Side-chain variants of a minibinder against a Pseudomonas immunity protein 43 domain-containing protein

The surface covered by the binder consisted mostly of loops, with a few strand residues, and combined basic side chains, exposed tyrosines and a short acidic stretch. It belonged to the target, an immunity protein 43 domain-containing protein from Pseudomonas. All structures and binding effects described here were computed, and none was measured.

Target sequence: MLILYQRRRQNNKSSHSNVVFERKPSQEEYEPNRQLVDFANEVQMHYTLAMKKEKYCPSFIDGVLNEVFYAGIYDEGMGESWYYVEPGETLASLPAKLILVTKDKKYDFDFRSAFGGHIISEHFFSIFETLSKGNWEIAKLDIVTPKGEKSGASNYYFIRQRAEHRESIEIIDRSNSNIDYRKTGEIKHIASLAVKPDVDKDVFSIRDTSLLGYIFFSAYAAEMLQKIELKGFEIVDSREIGKIGRA

Starting binder, 72 residues: MSFAEEYITKLIERVLRRVYKHLSKEQFESLKNKALKTMLEEEDYDDEDVKNLILQGNPIVFYIKEVIARVA

Each mutant was made from the best design up to that point, called the parent, and was compared with it. Edits always refer to the binder.

The Gln56Phe mutant was predicted to bind far worse. In the parent, Gln56 lay in the loop between helices 3 and 4, hydrogen bonding to the backbone of target Ser210 and Gly213 and resting against Gly213 and Tyr214. The mutant could not be placed reliably on the target, perhaps because a phenyl ring is bulky and cannot form those bonds.

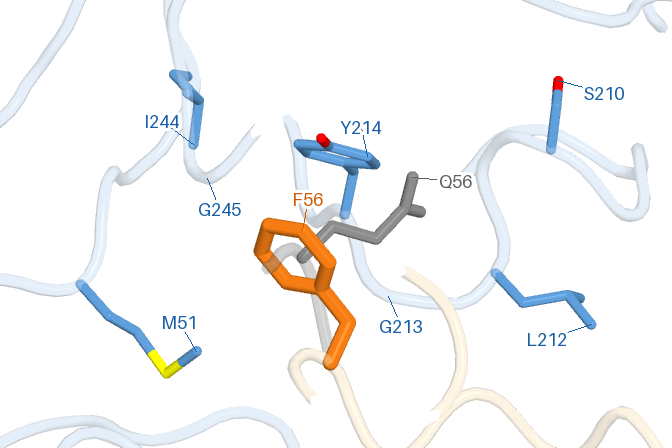
Gln56Phe near target Ser210, Gly213 and Tyr214, with the old side chain gray, the new one orange and target residues blue. These views use one predicted model apiece and draw its polar contacts as dashes; the discussion ignores those that don't recur across predictions.

Glu43Trp was also strongly disfavored by the calculation. Glu43, at the end of helix 2, had bonded through its backbone to target Arg182. Tryptophan retains that backbone, so its size or the lost charge may have been responsible, but there was no dependable model of the complex in which to check.

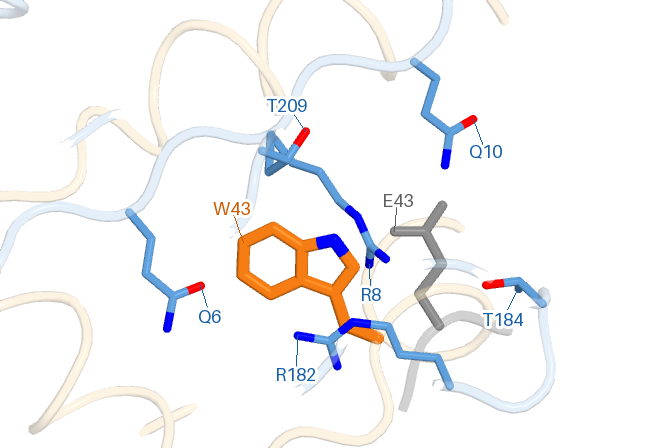
Glu43Trp superimposed on the parent's pose, near target Arg182 and Thr184.

With Glu66Asp, in helix 4, the modelled interface deteriorated. Glu66 had no stable partner, and aspartate only grazed target Met1. The binder moved, bringing its Glu43 against target Thr184, but binder Arg18 lost its hold on target Glu76 and binder Gln56 its bond to target Ser210. The cost therefore appeared to be indirect.

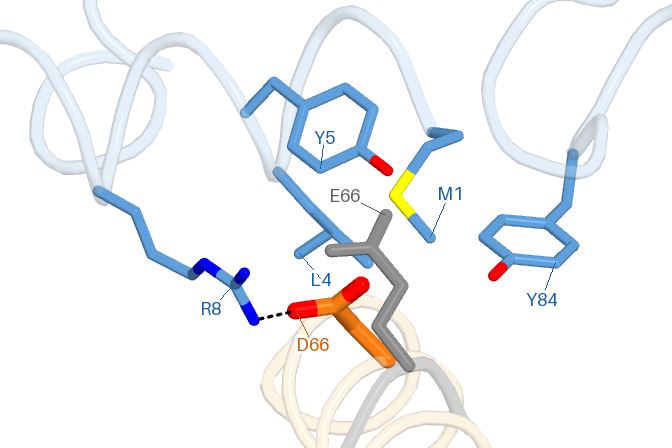
Glu66Asp near target Met1 and Tyr84, with the parent superimposed on the mutant's pose.

Phe62Glu, also in helix 4, was predicted to bind better and was carried forward. The phenylalanine had lain against target Tyr83 and Gly116, whereas glutamate merely brushed target Val85. In the adjusted pose, binder Glu48 packed against target Arg246 and binder Pro59 left target Leu212. An acid may have suited the arginine-rich surroundings, although the contacts at position 62 did not explain the gain.

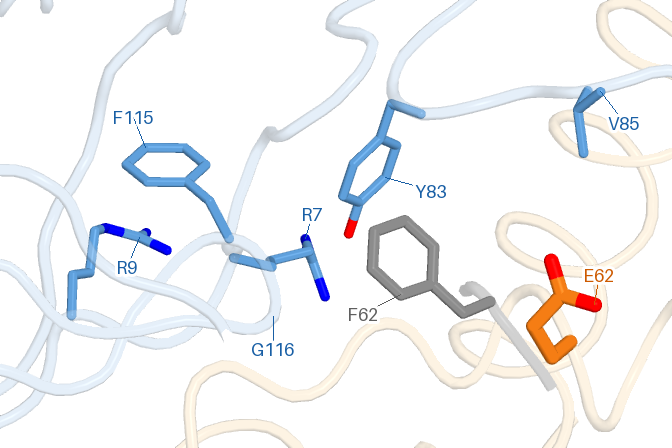
Phe62Glu with target Tyr83, Val85 and Gly116.

On this new parent, Gln56Ser was expected to give a much weaker binder. No credible bound arrangement emerged. Serine can form hydrogen bonds, but it was probably too short to reach the backbone of target Ser210 and Gly213 as glutamine had, and this parent seemed to depend on that anchor.

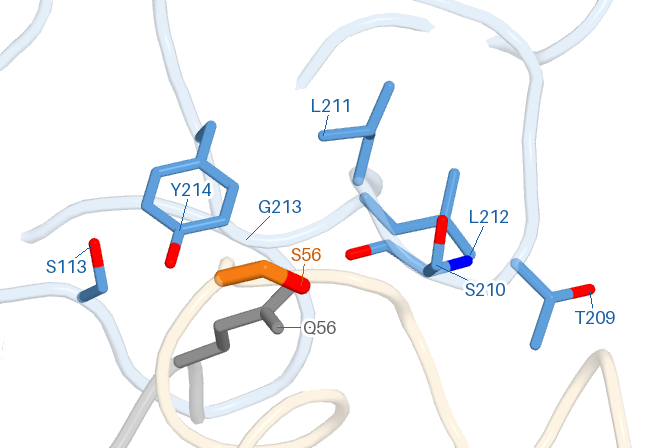
Gln56Ser overlaid on the parent's pose, beside target Ser210, Gly213 and Tyr214.

The calculation disfavored Arg14Gly, in helix 1. In this parent Arg14 leaned on target Tyr84, while glycine made no lasting contact. The binder also shifted, and its Glu48 no longer packed against target Arg246. Both the lost packing and the low helix propensity of glycine could have contributed.

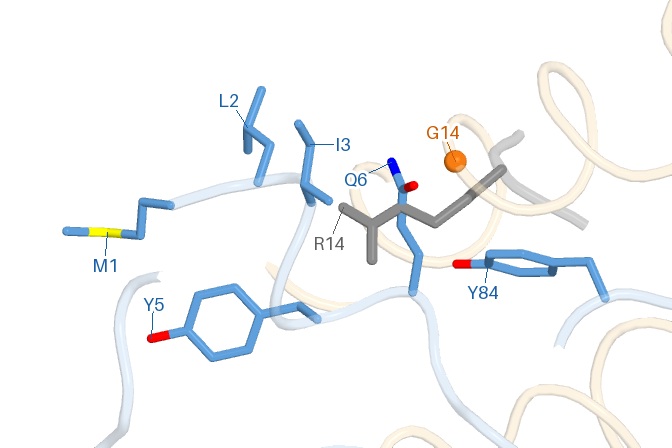
Arg14Gly with target Tyr84 and N-terminal residues including Tyr5.

The modelled interface improved with Lys65Gln, and this mutant became the parent. Lys65, in helix 4, had hydrogen bonded to the backbone of target Val85. Glutamine kept that bond and added packing against target Tyr84, while a change in pose let binder Glu62 form a salt bridge with target Arg166. Removing a positive charge may have helped the helix settle against a partly basic surface.

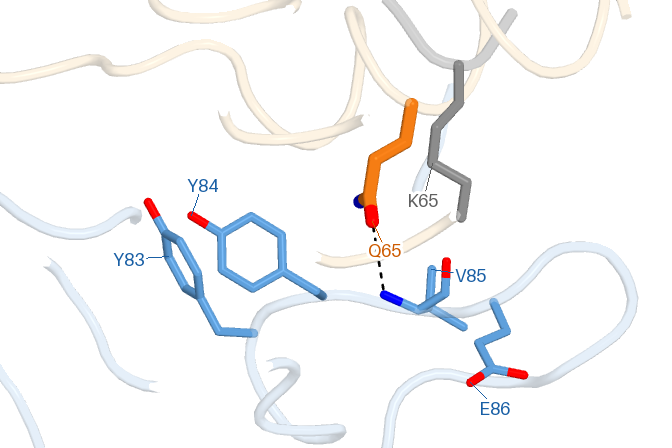
Lys65Gln beside target Tyr83, Tyr84, Val85 and Glu86.

Tyr63Lys left predicted binding about the same and was not kept. Like the tyrosine, this helix 4 lysine lay against target Thr209, and it added a salt bridge to target Glu186. The binder moved and gained other contacts, including its Val15 on target Tyr84, but the salt bridge from its Glu48 to target Arg246 broke. Gains and losses may have cancelled.

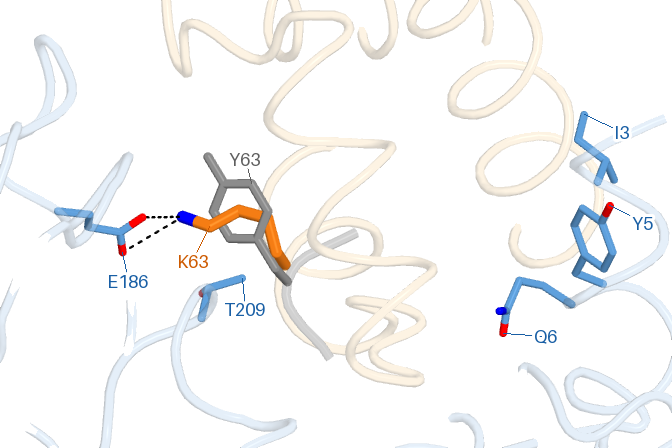
Tyr63Lys with target Glu186 and Thr209.

Gln56Ser, now made in the parent carrying Gln65, was neither favored nor disfavored, and Gln56 stayed. Serine kept the contact with target Tyr214 but lost the bonds to Ser210 and Gly213, while binder Pro59 met target Phe115. The parent in which this edit had been so damaging differed only at position 65, which suggested that a better-seated helix 4 made the loop's hydrogen bonds dispensable.

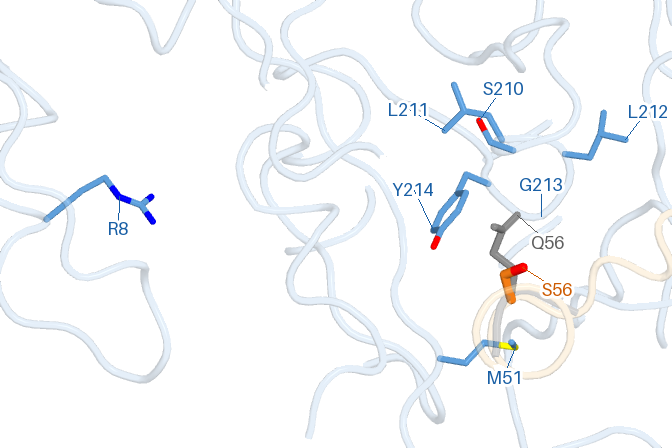
Gln56Ser with target Ser210, Gly213 and Tyr214.

Ile54Val, at the end of helix 3, made little difference to the calculation and was set aside. Isoleucine had packed against target Arg9, a contact the smaller valine did not maintain. A salt bridge from binder Arg14 to target Glu76 appeared as the pose changed and may have compensated.

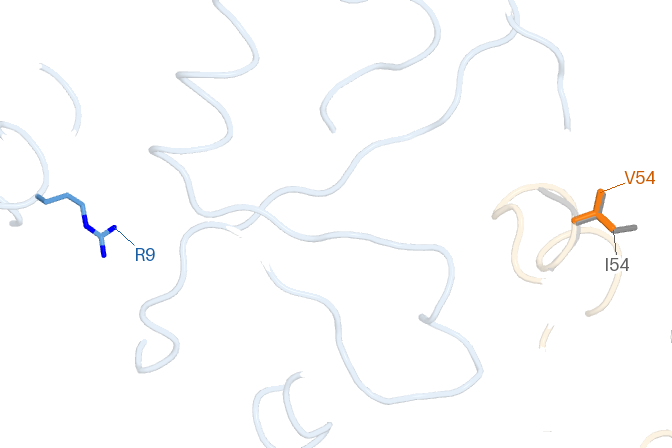
Ile54Val beside target Arg9.

The Asn52Ser mutant was expected to bind about as well as the parent, which was retained. Asn52, in helix 3, only skimmed target His189 and Arg246, so little was given up when serine found no partner. Elsewhere, binder Asp49 lost its packing on target Lys188, while binder Arg14 and Pro59 engaged target Glu76 and Phe115, respectively.

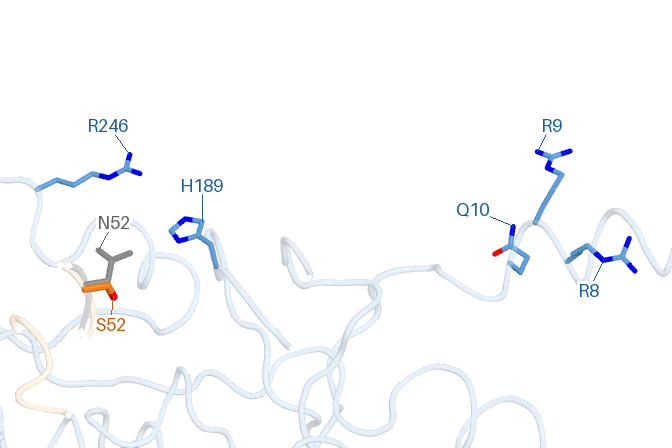
Asn52Ser with target His189 and Arg246.

Gly57Phe was heavily disfavored. This loop glycine had sat in light contact with target Arg9, Met51, Ser113, Ala114 and Phe115, and the mutant yielded no trustworthy complex. There was probably no room for a ring among those neighbors, or the loop needed a backbone conformation that glycine adopts most easily.

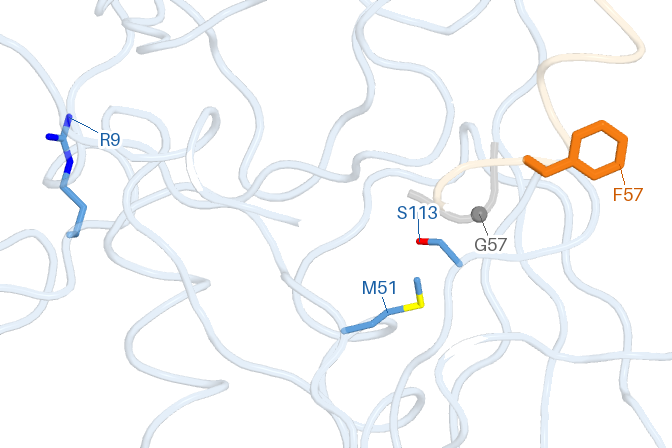
Gly57Phe among target Arg9, Met51 and Ser113.

The modelled interface deteriorated sharply with Asn58Leu, in the same loop. Asparagine had hydrogen bonded to the backbone of target Thr209 and nestled against Leu212 and Gly213. Leucine, similar in size but nonpolar, made only a bond from its own backbone to target Tyr83. The displaced binder gained a salt bridge from its Glu66 to target Arg207, but the backbones of its Glu41 and Asp44 released target Lys183 and Lys188. The amide thus seemed to help position the whole binder.

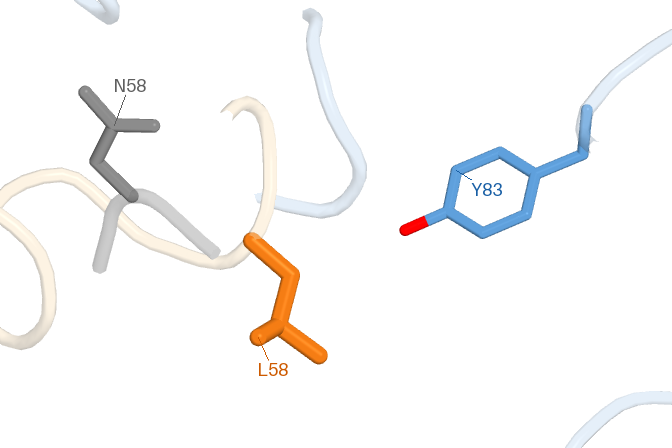
Asn58Leu near target Tyr83, with the parent overlaid on the mutant's pose.

Glu62Asp was predicted to bind worse. Aspartate preserved the salt bridge with target Arg166, and binder Pro59 gained contact with target Phe115, so no lost interaction accounted for the result. The pose did change, and the shorter acid may have reached the arginine only with poorer geometry.

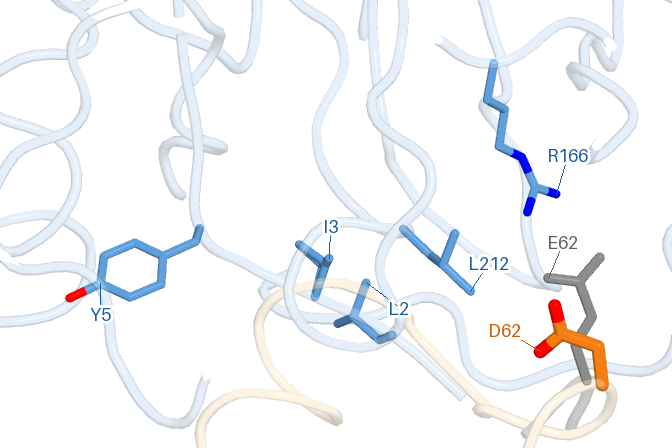
Glu62Asp with target Arg166 and Leu212.

A far weaker binder was expected from Ile54Asp. The edit put an acid where isoleucine had touched target Arg9, yet despite the opposite charges no reliable bound structure resulted. Since valine had given up the same contact harmlessly, the likelier problem was a charge at a position that needed to be hydrophobic, possibly for the binder's own fold.

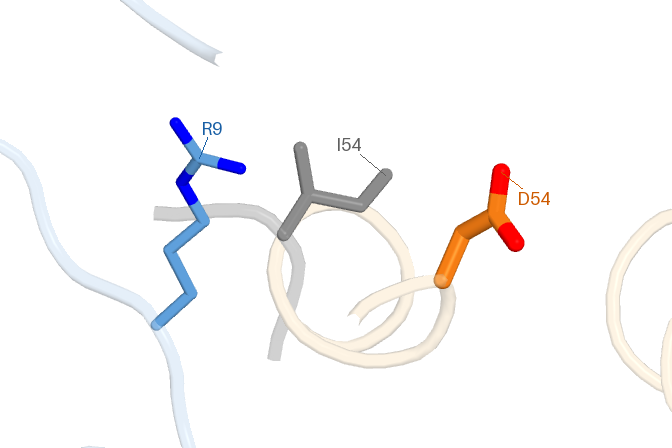
Ile54Asp superimposed on the parent's pose, beside target Arg9.

With Ile54Leu, predicted binding was essentially unchanged, and isoleucine remained. Leucine lay against target Phe60 in place of Arg9. Binder Gln65 gained a bond to the backbone of target Tyr83, and binder Asp44 lost its backbone bond to target Lys188. Aliphatic character again appeared to matter more here than any particular partner.

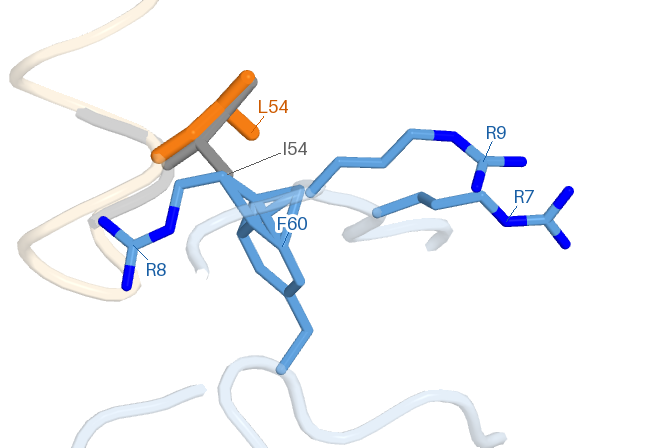
Ile54Leu with target Arg9 and Phe60.

The calculation was indifferent to Arg18Lys, in helix 1, and the edit was not adopted. Arginine had bonded to the backbone of target Glu76 and rested on Glu76 and Tyr84. Lysine bonded to the backbone of target Gly77 instead and lay along Gly77, Met78 and Tyr84, while binder Arg14 paired with target Glu76. Either long, basic side chain seemed to suit this acidic loop.

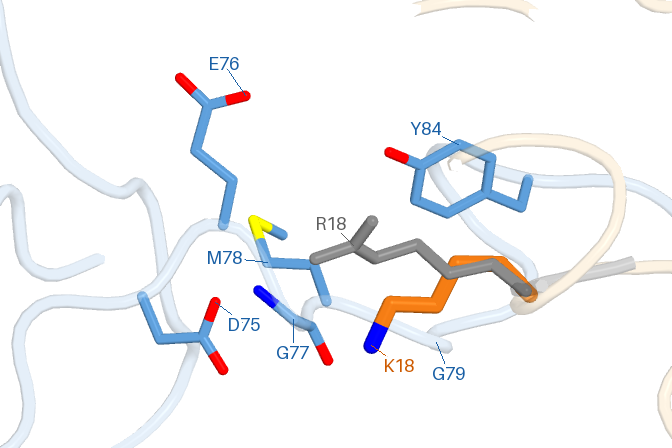
Arg18Lys near target Glu76, Gly77, Met78 and Tyr84.

Asn52Gln was predicted to bind much like the parent and did not replace it. The longer amide remained peripheral, trading faint contact with target His189 and Arg246 for equally faint contact with Ile244, Gly245 and Arg246. As the binder shifted, its Glu43 and Pro59 gained packing on target Arg182 and Phe115, and its Asp49 lost packing on target Lys188.

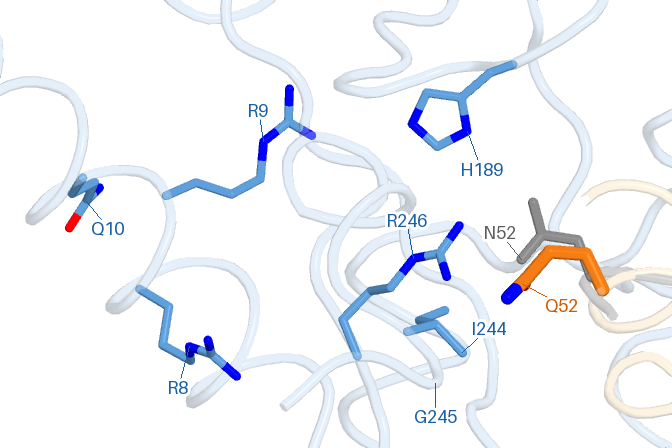
Asn52Gln with target His189, Ile244, Gly245 and Arg246.

The best design overall carried Phe62Glu and Lys65Gln. It was predicted to bind far better than the starting binder, and its interface was modelled with confidence.

Final sequence: MSFAEEYITKLIERVLRRVYKHLSKEQFESLKNKALKTMLEEEDYDDEDVKNLILQGNPIVEYIQEVIARVA

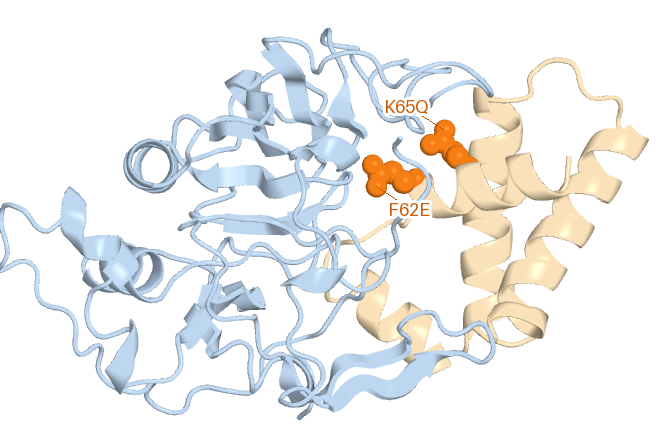
The final complex, with the target pale blue, the binder pale orange and the side chains changed by Phe62Glu and Lys65Gln as orange spheres.

Taken together, the predictions favored a binder that met this target's basic residues with acids and its exposed loop backbone with amides. On helix 4, position 62 did best as glutamate, paired with target Arg166, ahead of aspartate or phenylalanine. Position 65 did better as glutamine than as lysine against target Tyr84 and Val85. In the final model, binder Asp44, Asp46, Glu48 and Asp49 engaged the patch formed by target Arg182, Lys188 and Arg246, although these acids were never varied. On helix 1, either arginine or lysine served at position 18.

Around the binder's loop between helices 3 and 4, the predictions favored an aliphatic residue at 54, glycine at 57 and asparagine at 58. Glutamine was the safest choice at 56, where serine was tolerated only alongside Gln65, whereas positions 52 and 63 accepted the polar replacements tried. The changes to avoid were large aromatics at 43, 56 or 57, aspartate at 54, leucine at 58, glycine at 14, and shortening the glutamates at 62 or 66.